Target, an AMIN domain-containing protein from a Deltaproteobacteria bacterium: MKRRYVLLSVFLATTSASAAVIRPSMRHEAGGQQTRRYVTEGFFVGGERTVTAAKLTDIRRAKSGDGSERVVFDLSSIADDKEAMPYFQVQAAPEEGRFIVSIWANVAYDFEPARVSKMFAKSGHFKRLNVLPRVEEGLTIIELTLADSASKKKPKFEVFRLSGPSRIIMDIL

Starting nanobody: QVQLQESGGGLVQPGGSLRLSCAASGSISSFILVGWYRQPPGKQREWVATIFGLGPTFYADSVKGRFAISRDNAKNTVYLQMNDLKPEDTAVYYCNALSLSSESWGQGTQVTVSS

The two are predicted to dock like this:
Amino acid sequence: MKRRYVLLSVFLATTSASAAVIRPSMRHEAGGQQTRRYVTEGFFVGGERTVTAAKLTDIRRAKSGDGSERVVFDLSSIADDKEAMPYFQVQAAPEEGRFIVSIWANVAYDFEPARVSKMFAKSGHFKRLNVLPRVEEGLTIIELTLADSASKKKPKFEVFRLSGPSRIIMDIL
Amino acid sequence: QVQLQESGGGLVQPGGSLRLSCAASGSISSFILVGWYRQPPGKQREWVATIFGLGPTFYADSVKGRFAISRDNAKNTVYLQMNDLKPEDTAVYYCNALSLSSESWGQGTQVTVSS
């Protein structure tokens, strides 16, 4: 009877210090309604890879009486499917003081980045918004930079989507 | 800063295959996305394919069905499998990565498809 000893490598539990490794607990689905199940970290994802004709037409911001804020990403209608949503993800990077929004859509022809940036001057949570189009991919990256006071609070957020018209909604507390 | 290095380019006959590799100096599972671009001779650089850190993949129409982007997180490497290569696929191929803190480009690898 031949005994074959498999050399068991000692698994040094080298904890990778890579803080941005995606774990299943950090992935959240952006549903069709507000749930008020806020998180402090991870990614919200939604939409469909096959939706390629939508455009990002506007980014809006509103403040609630309780100090929370709503950021709305408006999408153009797709003629035969009013609930169509391009792929998107919203990543919290609180250690970096930012949120990164990725939308698989180009900006619309009449999109006005300067007006959008000016609107964030009155935000309690954000000090800056940058729109970073990747036109050949059909992708828009939006960087939301937290105000220093908001970054220290480790804000909670939720992302969901609505139809009629198509919108991506980010609520931040 | 994350550094990217492409490899696997070369000379191949029409209808042949190549696999390009993009090796990263850091963990690729922390990237928002990794993309492949190419610059044909005398032309502007153009997008080829993108893989998101969450897994979804996207392709330019000109390569859809022929090219496949994938990743190996353990090796910190993104691949571009190129099948059914055509002379118009001749280009320098670049990988591009977007992380939370920065955007990085590789130096490129030449692909030549010639009969």

The site lay across the target's strands and adjoining loops. Its hydrophobic residues Phe43, Tyr87, Ile100, Trp104 and Ile141 were accompanied by polar Gln89 and Gln91 and by charged residues including Arg49, Glu96, Arg98, Arg134 and Glu137. The nanobody met them with all three CDR loops and its framework residues Tyr37 and Trp47.

Every structure and binding outcome here was computed, not measured. Numbering is sequential along each chain, and edited residues always belong to the binder.

## Trial 1

S29D and S30L changed CDR1 serines that grazed target Val21, while L100Q replaced a CDR3 leucine that lay against target Gln91 and Ala93 and made a backbone hydrogen bond to Arg98. The set was predicted to diminish binding sharply. Gln100 kept the packing but lost the bond as the binder shifted, and the CDR1 edits added no firm contact that might have compensated.

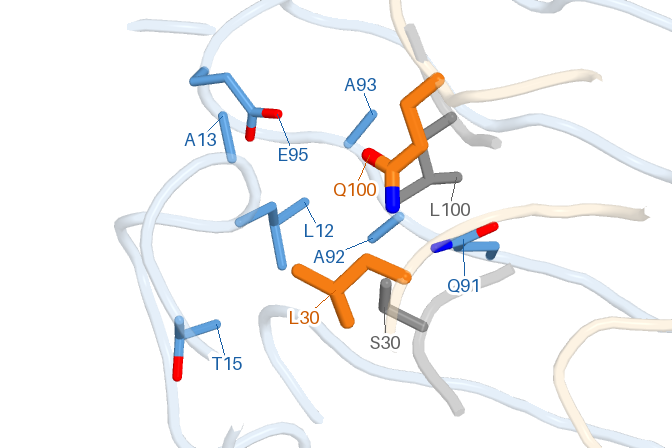
L100Q and S30L near target Gln91 and Ala93, with old side chains gray, new ones orange and target residues blue. Each close-up shows one of several predicted models, with close polar atoms joined by dashes; the text goes by what most predictions agree on, which may be fewer bonds.

## Trial 2

F58L shortened a CDR2 residue resting on target Arg49, Tyr87 and Trp104. It came with S27A, which had no stable partner, and S101D, near target Glu96 and Arg98. Predicted binding diminished greatly. Leu58 met target Trp104 and Leu139, and Asp101 paired with target Arg128, but CDR2 lost contacts with Tyr87 and Arg49. The ring had probably helped seat that loop.

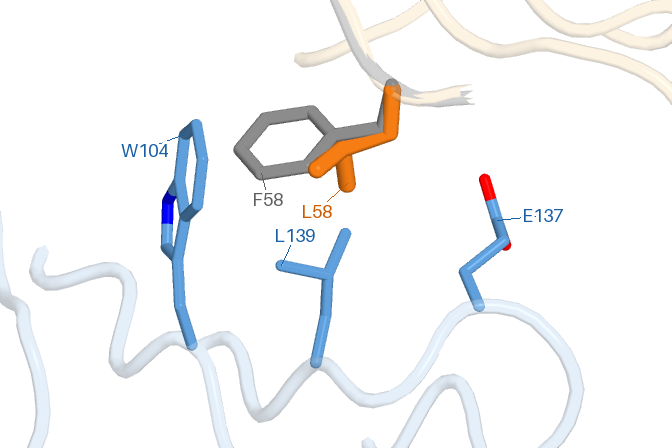
F58L beside target Trp104 and Leu139, with the old binder laid onto the new pose.

## Trial 3

F52E and L54K put charges where CDR2 had covered target Phe43, Tyr87 and Trp104, and L98M altered a CDR3 contact with target Ile141. Together they were predicted to diminish binding severely. No reliable pose emerged, plausibly because burying charges against that aromatic surface was costly.

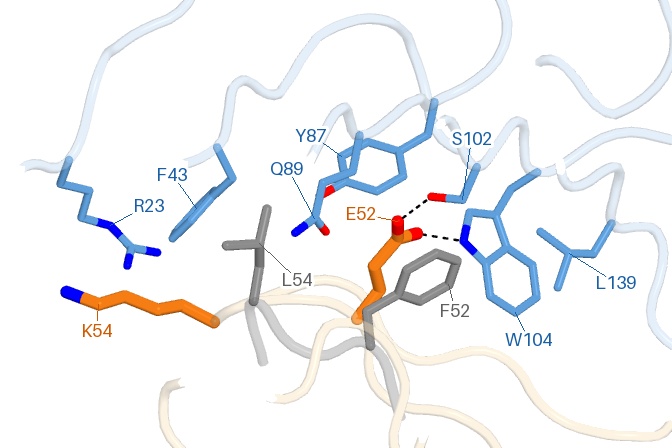
F52E and L54K with target Phe43, Tyr87 and Trp104.

## Trial 4

S30R lengthened a barely engaged CDR1 serine, and F52P removed a ring touching target Tyr87, Gln89, Trp104 and Leu139. The pair was predicted to boost binding and became the running best. Arg30 formed a salt bridge with target Glu96, while Pro52 retained contact with Trp104. Either the charge pair or a stiffer CDR2 could have been responsible.

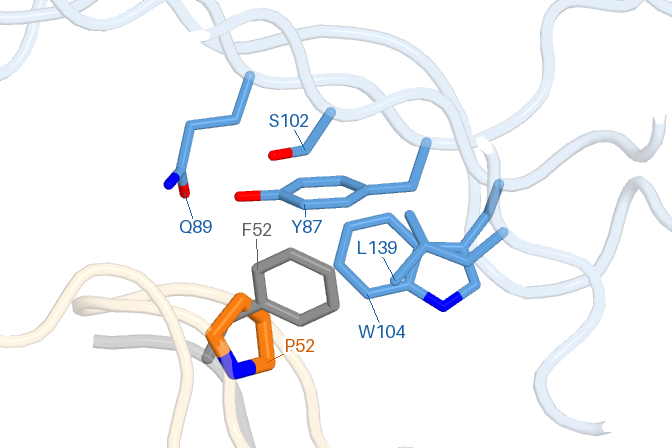
F52P among target Tyr87, Gln89, Trp104 and Leu139.

## Trial 5

P56N replaced a CDR2 proline lying on target Arg49 and Tyr87, and L100V trimmed the leucine against target Gln91, Ala93 and Ile100. Binding was predicted to diminish steeply. Asn56 kept only Tyr87, and Val100 moved onto target Glu96 and Arg98 without the backbone hydrogen bond. Loosening both loops may have displaced the binder.

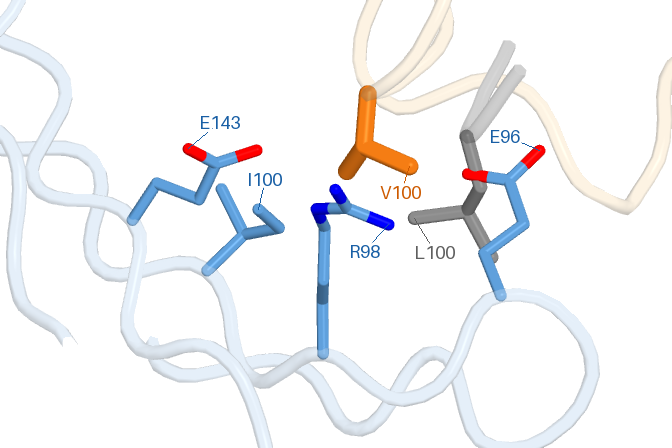
L100V near target Glu96 and Arg98, with the old binder laid onto the new pose.

## Trial 6

I32A shrank a CDR1 residue touching target Ile100, L98Y enlarged one skimming target Arg134 and Ile141, and L100V again shortened the leucine on target Ala93. This combination boosted predicted binding and was carried forward.

In the shifted pose, the Ala32 backbone bonded to target Gln89. Tyr98 lay across target Ile100 and Ile141 and hydrogen-bonded to Glu143, suiting a hydrophobic patch with a polar edge. Val100 now kept the backbone bond to target Arg98. The smaller residues may have made room for the tyrosine, though no edit was tested alone here.

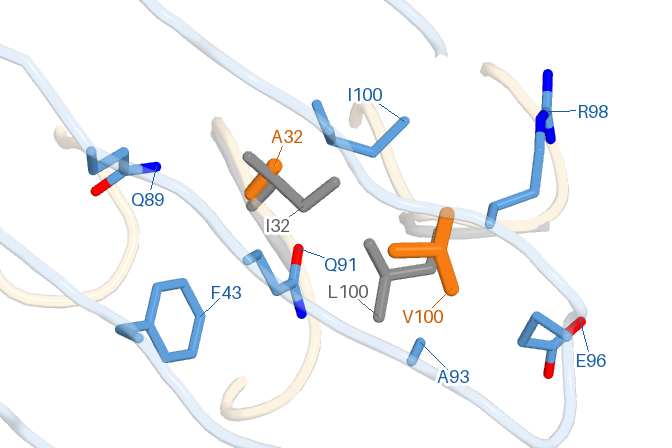
L100V and I32A near target Gln89, Arg98 and Ile100, with the old binder laid onto the new pose.

## Trial 7

R30S removed an arginine by now paired with target Glu95. L54M changed a contact with target Ile22, Arg27 and Phe43, and V100Y enlarged the valine on target Ala93, Glu96 and Ile100. Predicted binding was essentially unchanged, so the running best stood. Ser30 preserved a backbone bond to target Gln91. Met54 gained one to target Arg27, perhaps offsetting Tyr100's lost bond to target Arg98.

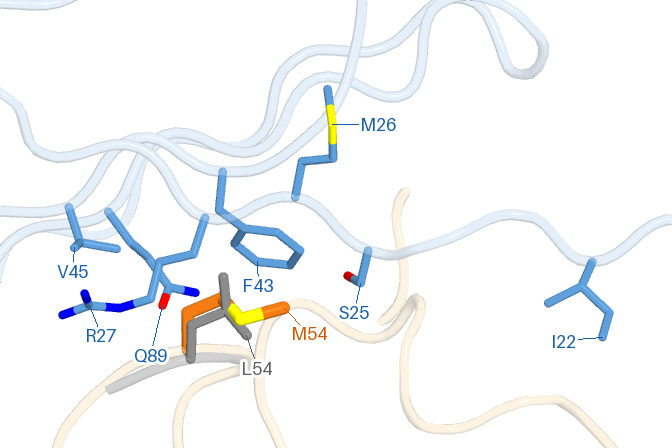
L54M beside target Ile22, Arg27 and Phe43.

## Trial 8

G53L added a side chain where the CDR2 backbone bonded to target Gln89, while L54T and F58Y altered contacts with target Phe43 and Tyr87, respectively. The edits were predicted to diminish binding. Leu53 gained packing, but Thr54 lost target Ile22 and Tyr58 lost Tyr87, suggesting that the reshaped loop sat less well.

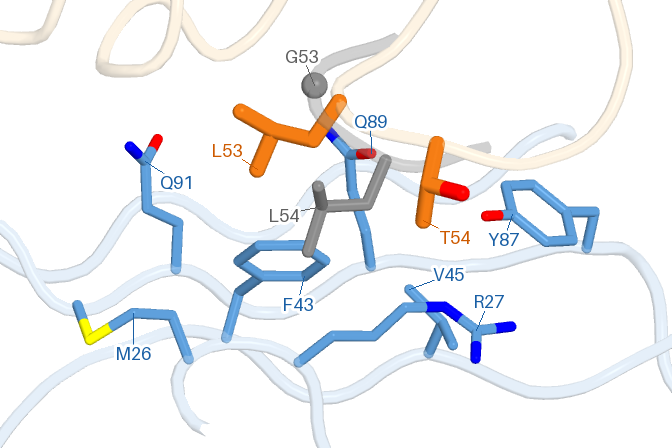
L54T and G53L near target Arg27, Phe43 and Gln89.

## Trial 9

R30N and P56N replaced the arginine paired with target Glu95 and the proline on target Arg49 and Tyr87. Modelled binding diminished. Asn30 lost the salt bridge, and Asn56 lost Arg49. Since Ser30 had shed the same bridge without net cost, the proline edit seemed the likelier cause.

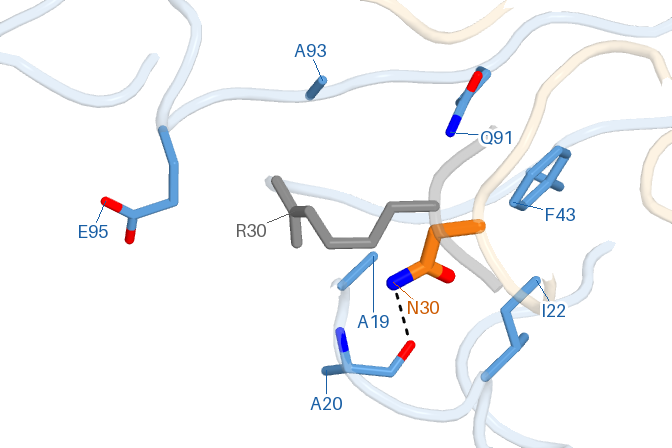
R30N near target Gln91 and Glu95.

## Trial 10

T50R replaced a CDR2 threonine hydrogen-bonded to target Glu137, alongside P56Q over target Arg49 and Tyr87 and S101E near target Glu96. The prediction was for greatly diminished binding. Arg50 paired with Glu137 but approached target Arg134, while Glu101 sat close to Glu96. Like-charge repulsion probably contributed to a shift that broke CDR1's backbone bonds to the target.

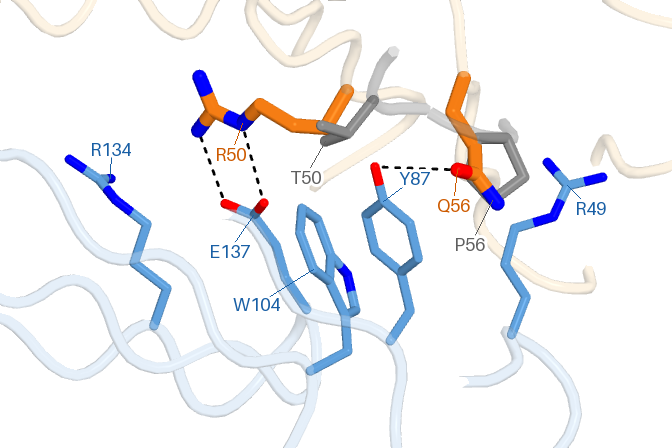
P56Q and T50R with target Arg49, Tyr87, Arg134 and Glu137.

## Trial 11

G55L and N96R enlarged residues that only brushed target Tyr87 and Arg134, respectively. They were predicted to diminish binding. Leu55 gained a backbone bond to Tyr87, but Arg96 placed positive charge beside Arg134, and binder Tyr37 lost its bond there. Repulsion was a plausible cause.

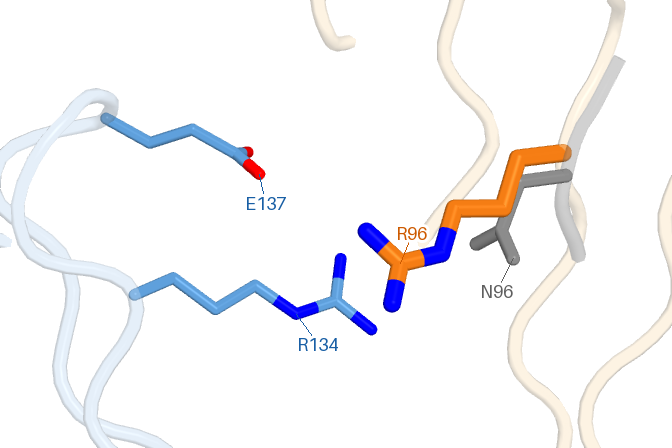
N96R beside target Arg134 and Glu137.

## Trial 12

R30S again removed the partner of target Glu95, this time with S102G at a CDR3 position lacking stable contact. Computed binding stayed about level, and neither edit was kept. Ser30 still bonded to target Gln91 through its backbone, suggesting that the salt bridge was dispensable in this design.

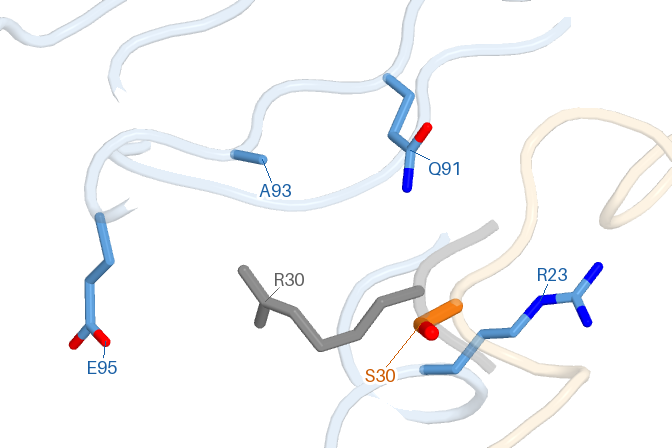
R30S near target Gln91 and Glu95.

## Trial 13

G55K and S101D introduced charges at light contacts, the first with target Tyr87 and the second with target Glu96 and Arg98. Binding was expected to diminish markedly. Neither new residue found a firm partner, and binder Leu33 left target Trp104. Lost glycine flexibility or an acid near Glu96 may have unsettled the pose.

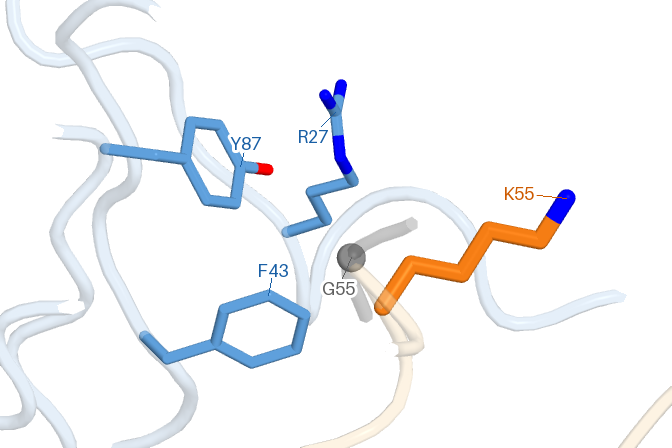
G55K with target Arg27, Phe43 and Tyr87.

## Trial 14

G55R replaced the same glycine beside target Tyr87, and V100L restored leucine where valine's backbone bonded to target Arg98. This diminished predicted binding. Arg55 made only glancing contacts, and Leu100 lost the bond. Tyr100 had lost it without net penalty, so removing the glycine may have mattered more.

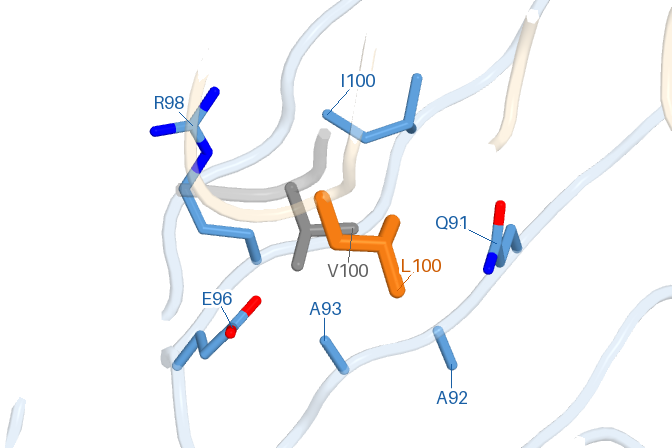
V100L among target Gln91, Ala93, Arg98 and Ile100.

## Trial 15

F31I changed a CDR1 residue skimming target Phe43 and Gln91, L33Y one nestled against target Trp104 and Ile141, and T57D one whose backbone bonded to target Arg49. The trio was predicted to diminish binding. Asp57 added a salt bridge with Arg49, but Tyr33 lost Trp104 and binder Thr50 lost its bond to target Glu137. Tyrosine may have been too bulky there.

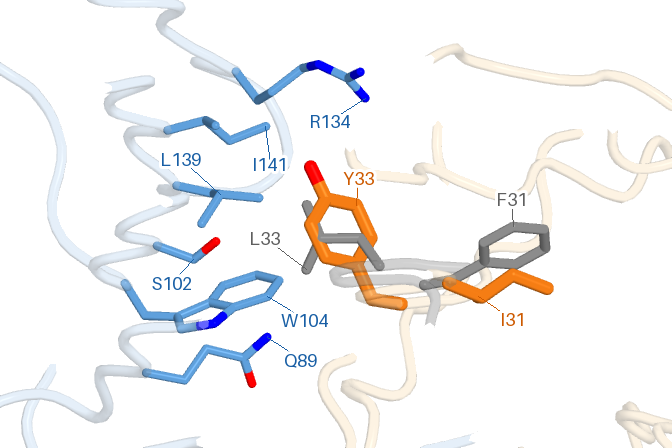
L33Y and F31I with target Trp104, Leu139 and Ile141.

## Trial 16

F31L and N96D altered faint contacts with target Phe43 and Arg134, respectively, while L54I reshaped the leucine on target Ile22, Arg27 and Phe43. Binding diminished in the model. Ile54 lost Ile22 but gained a backbone bond to target Tyr87, and Asp96 formed no salt bridge. These modest changes did not clearly explain the result.

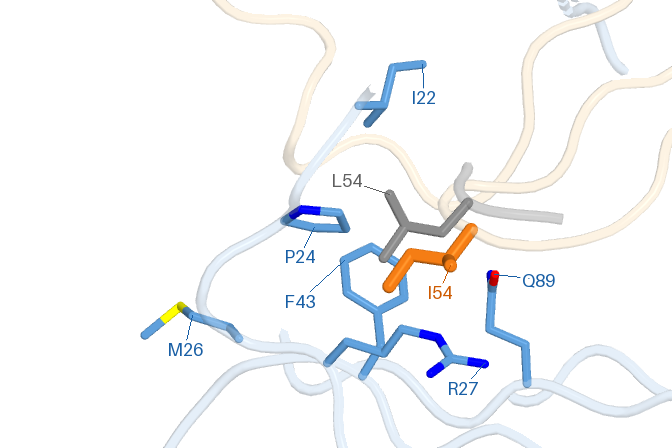
L54I near target Ile22, Arg27 and Phe43.

## Trial 17

A32P replaced the alanine against target Ile100, and L54N made the residue on target Phe43 polar. Diminished binding was predicted. Pro32 kept the backbone bond to target Gln89 but left Ile100, and Asn54 scarcely reached Phe43. Lost hydrophobic packing was the likely cost.

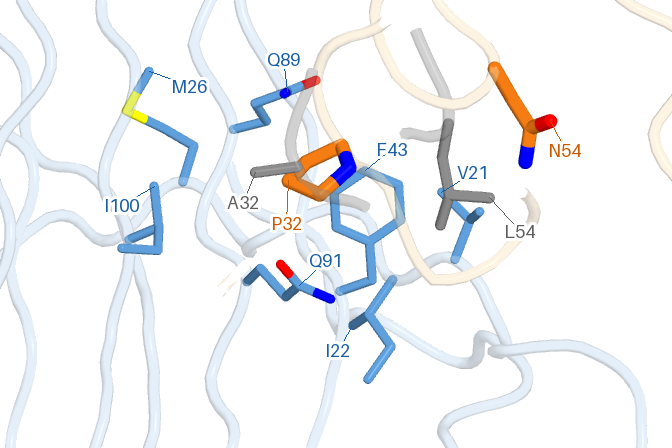
L54N and A32P near target Phe43, Gln89 and Ile100.

## The final design

The overall best came from trial 6, carrying S30R, I32A, F52P, L98Y and L100V. Together these were predicted to boost binding greatly over the start.

Final sequence: QVQLQESGGGLVQPGGSLRLSCAASGSISRFALVGWYRQPPGKQREWVATIPGLGPTFYADSVKGRFAISRDNAKNTVYLQMNDLKPEDTAVYYCNAYSVSSESWGQGTQVTVSS

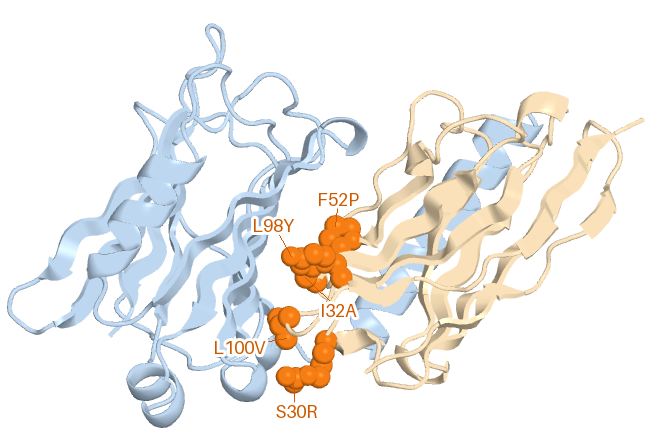
The final complex, with the target pale blue, the binder pale orange and side chains that differ from the start as orange spheres.

## What the target wanted

The predictions favored hydrophobic packing supported by backbone hydrogen bonds, although grouped edits left each residue's role an inference. In the binder's CDR3, they favored Tyr98 spanning target Ile100, Ile141 and Glu143, accompanied by compact Val100. In CDR1, small Ala32 and aliphatic Leu33 fitted, while position 30 bonded to target Gln91 as either arginine or serine.

In CDR2, the favored arrangement was proline at 52 and 56, glycine at 53 and 55, leucine or methionine at 54, and Phe58 against target Arg49, Tyr87 and Trp104. Binder Tyr37, Thr50 and Glu103 supplied polar partners for target Arg134 and Glu137.

Predictions were poorer for binders with charges at 52 and 54, arginine at 50 or 96 near target Arg134, or an acid at 101 near target Glu96. A new salt bridge did not rescue designs that lost established packing and hydrogen bonds.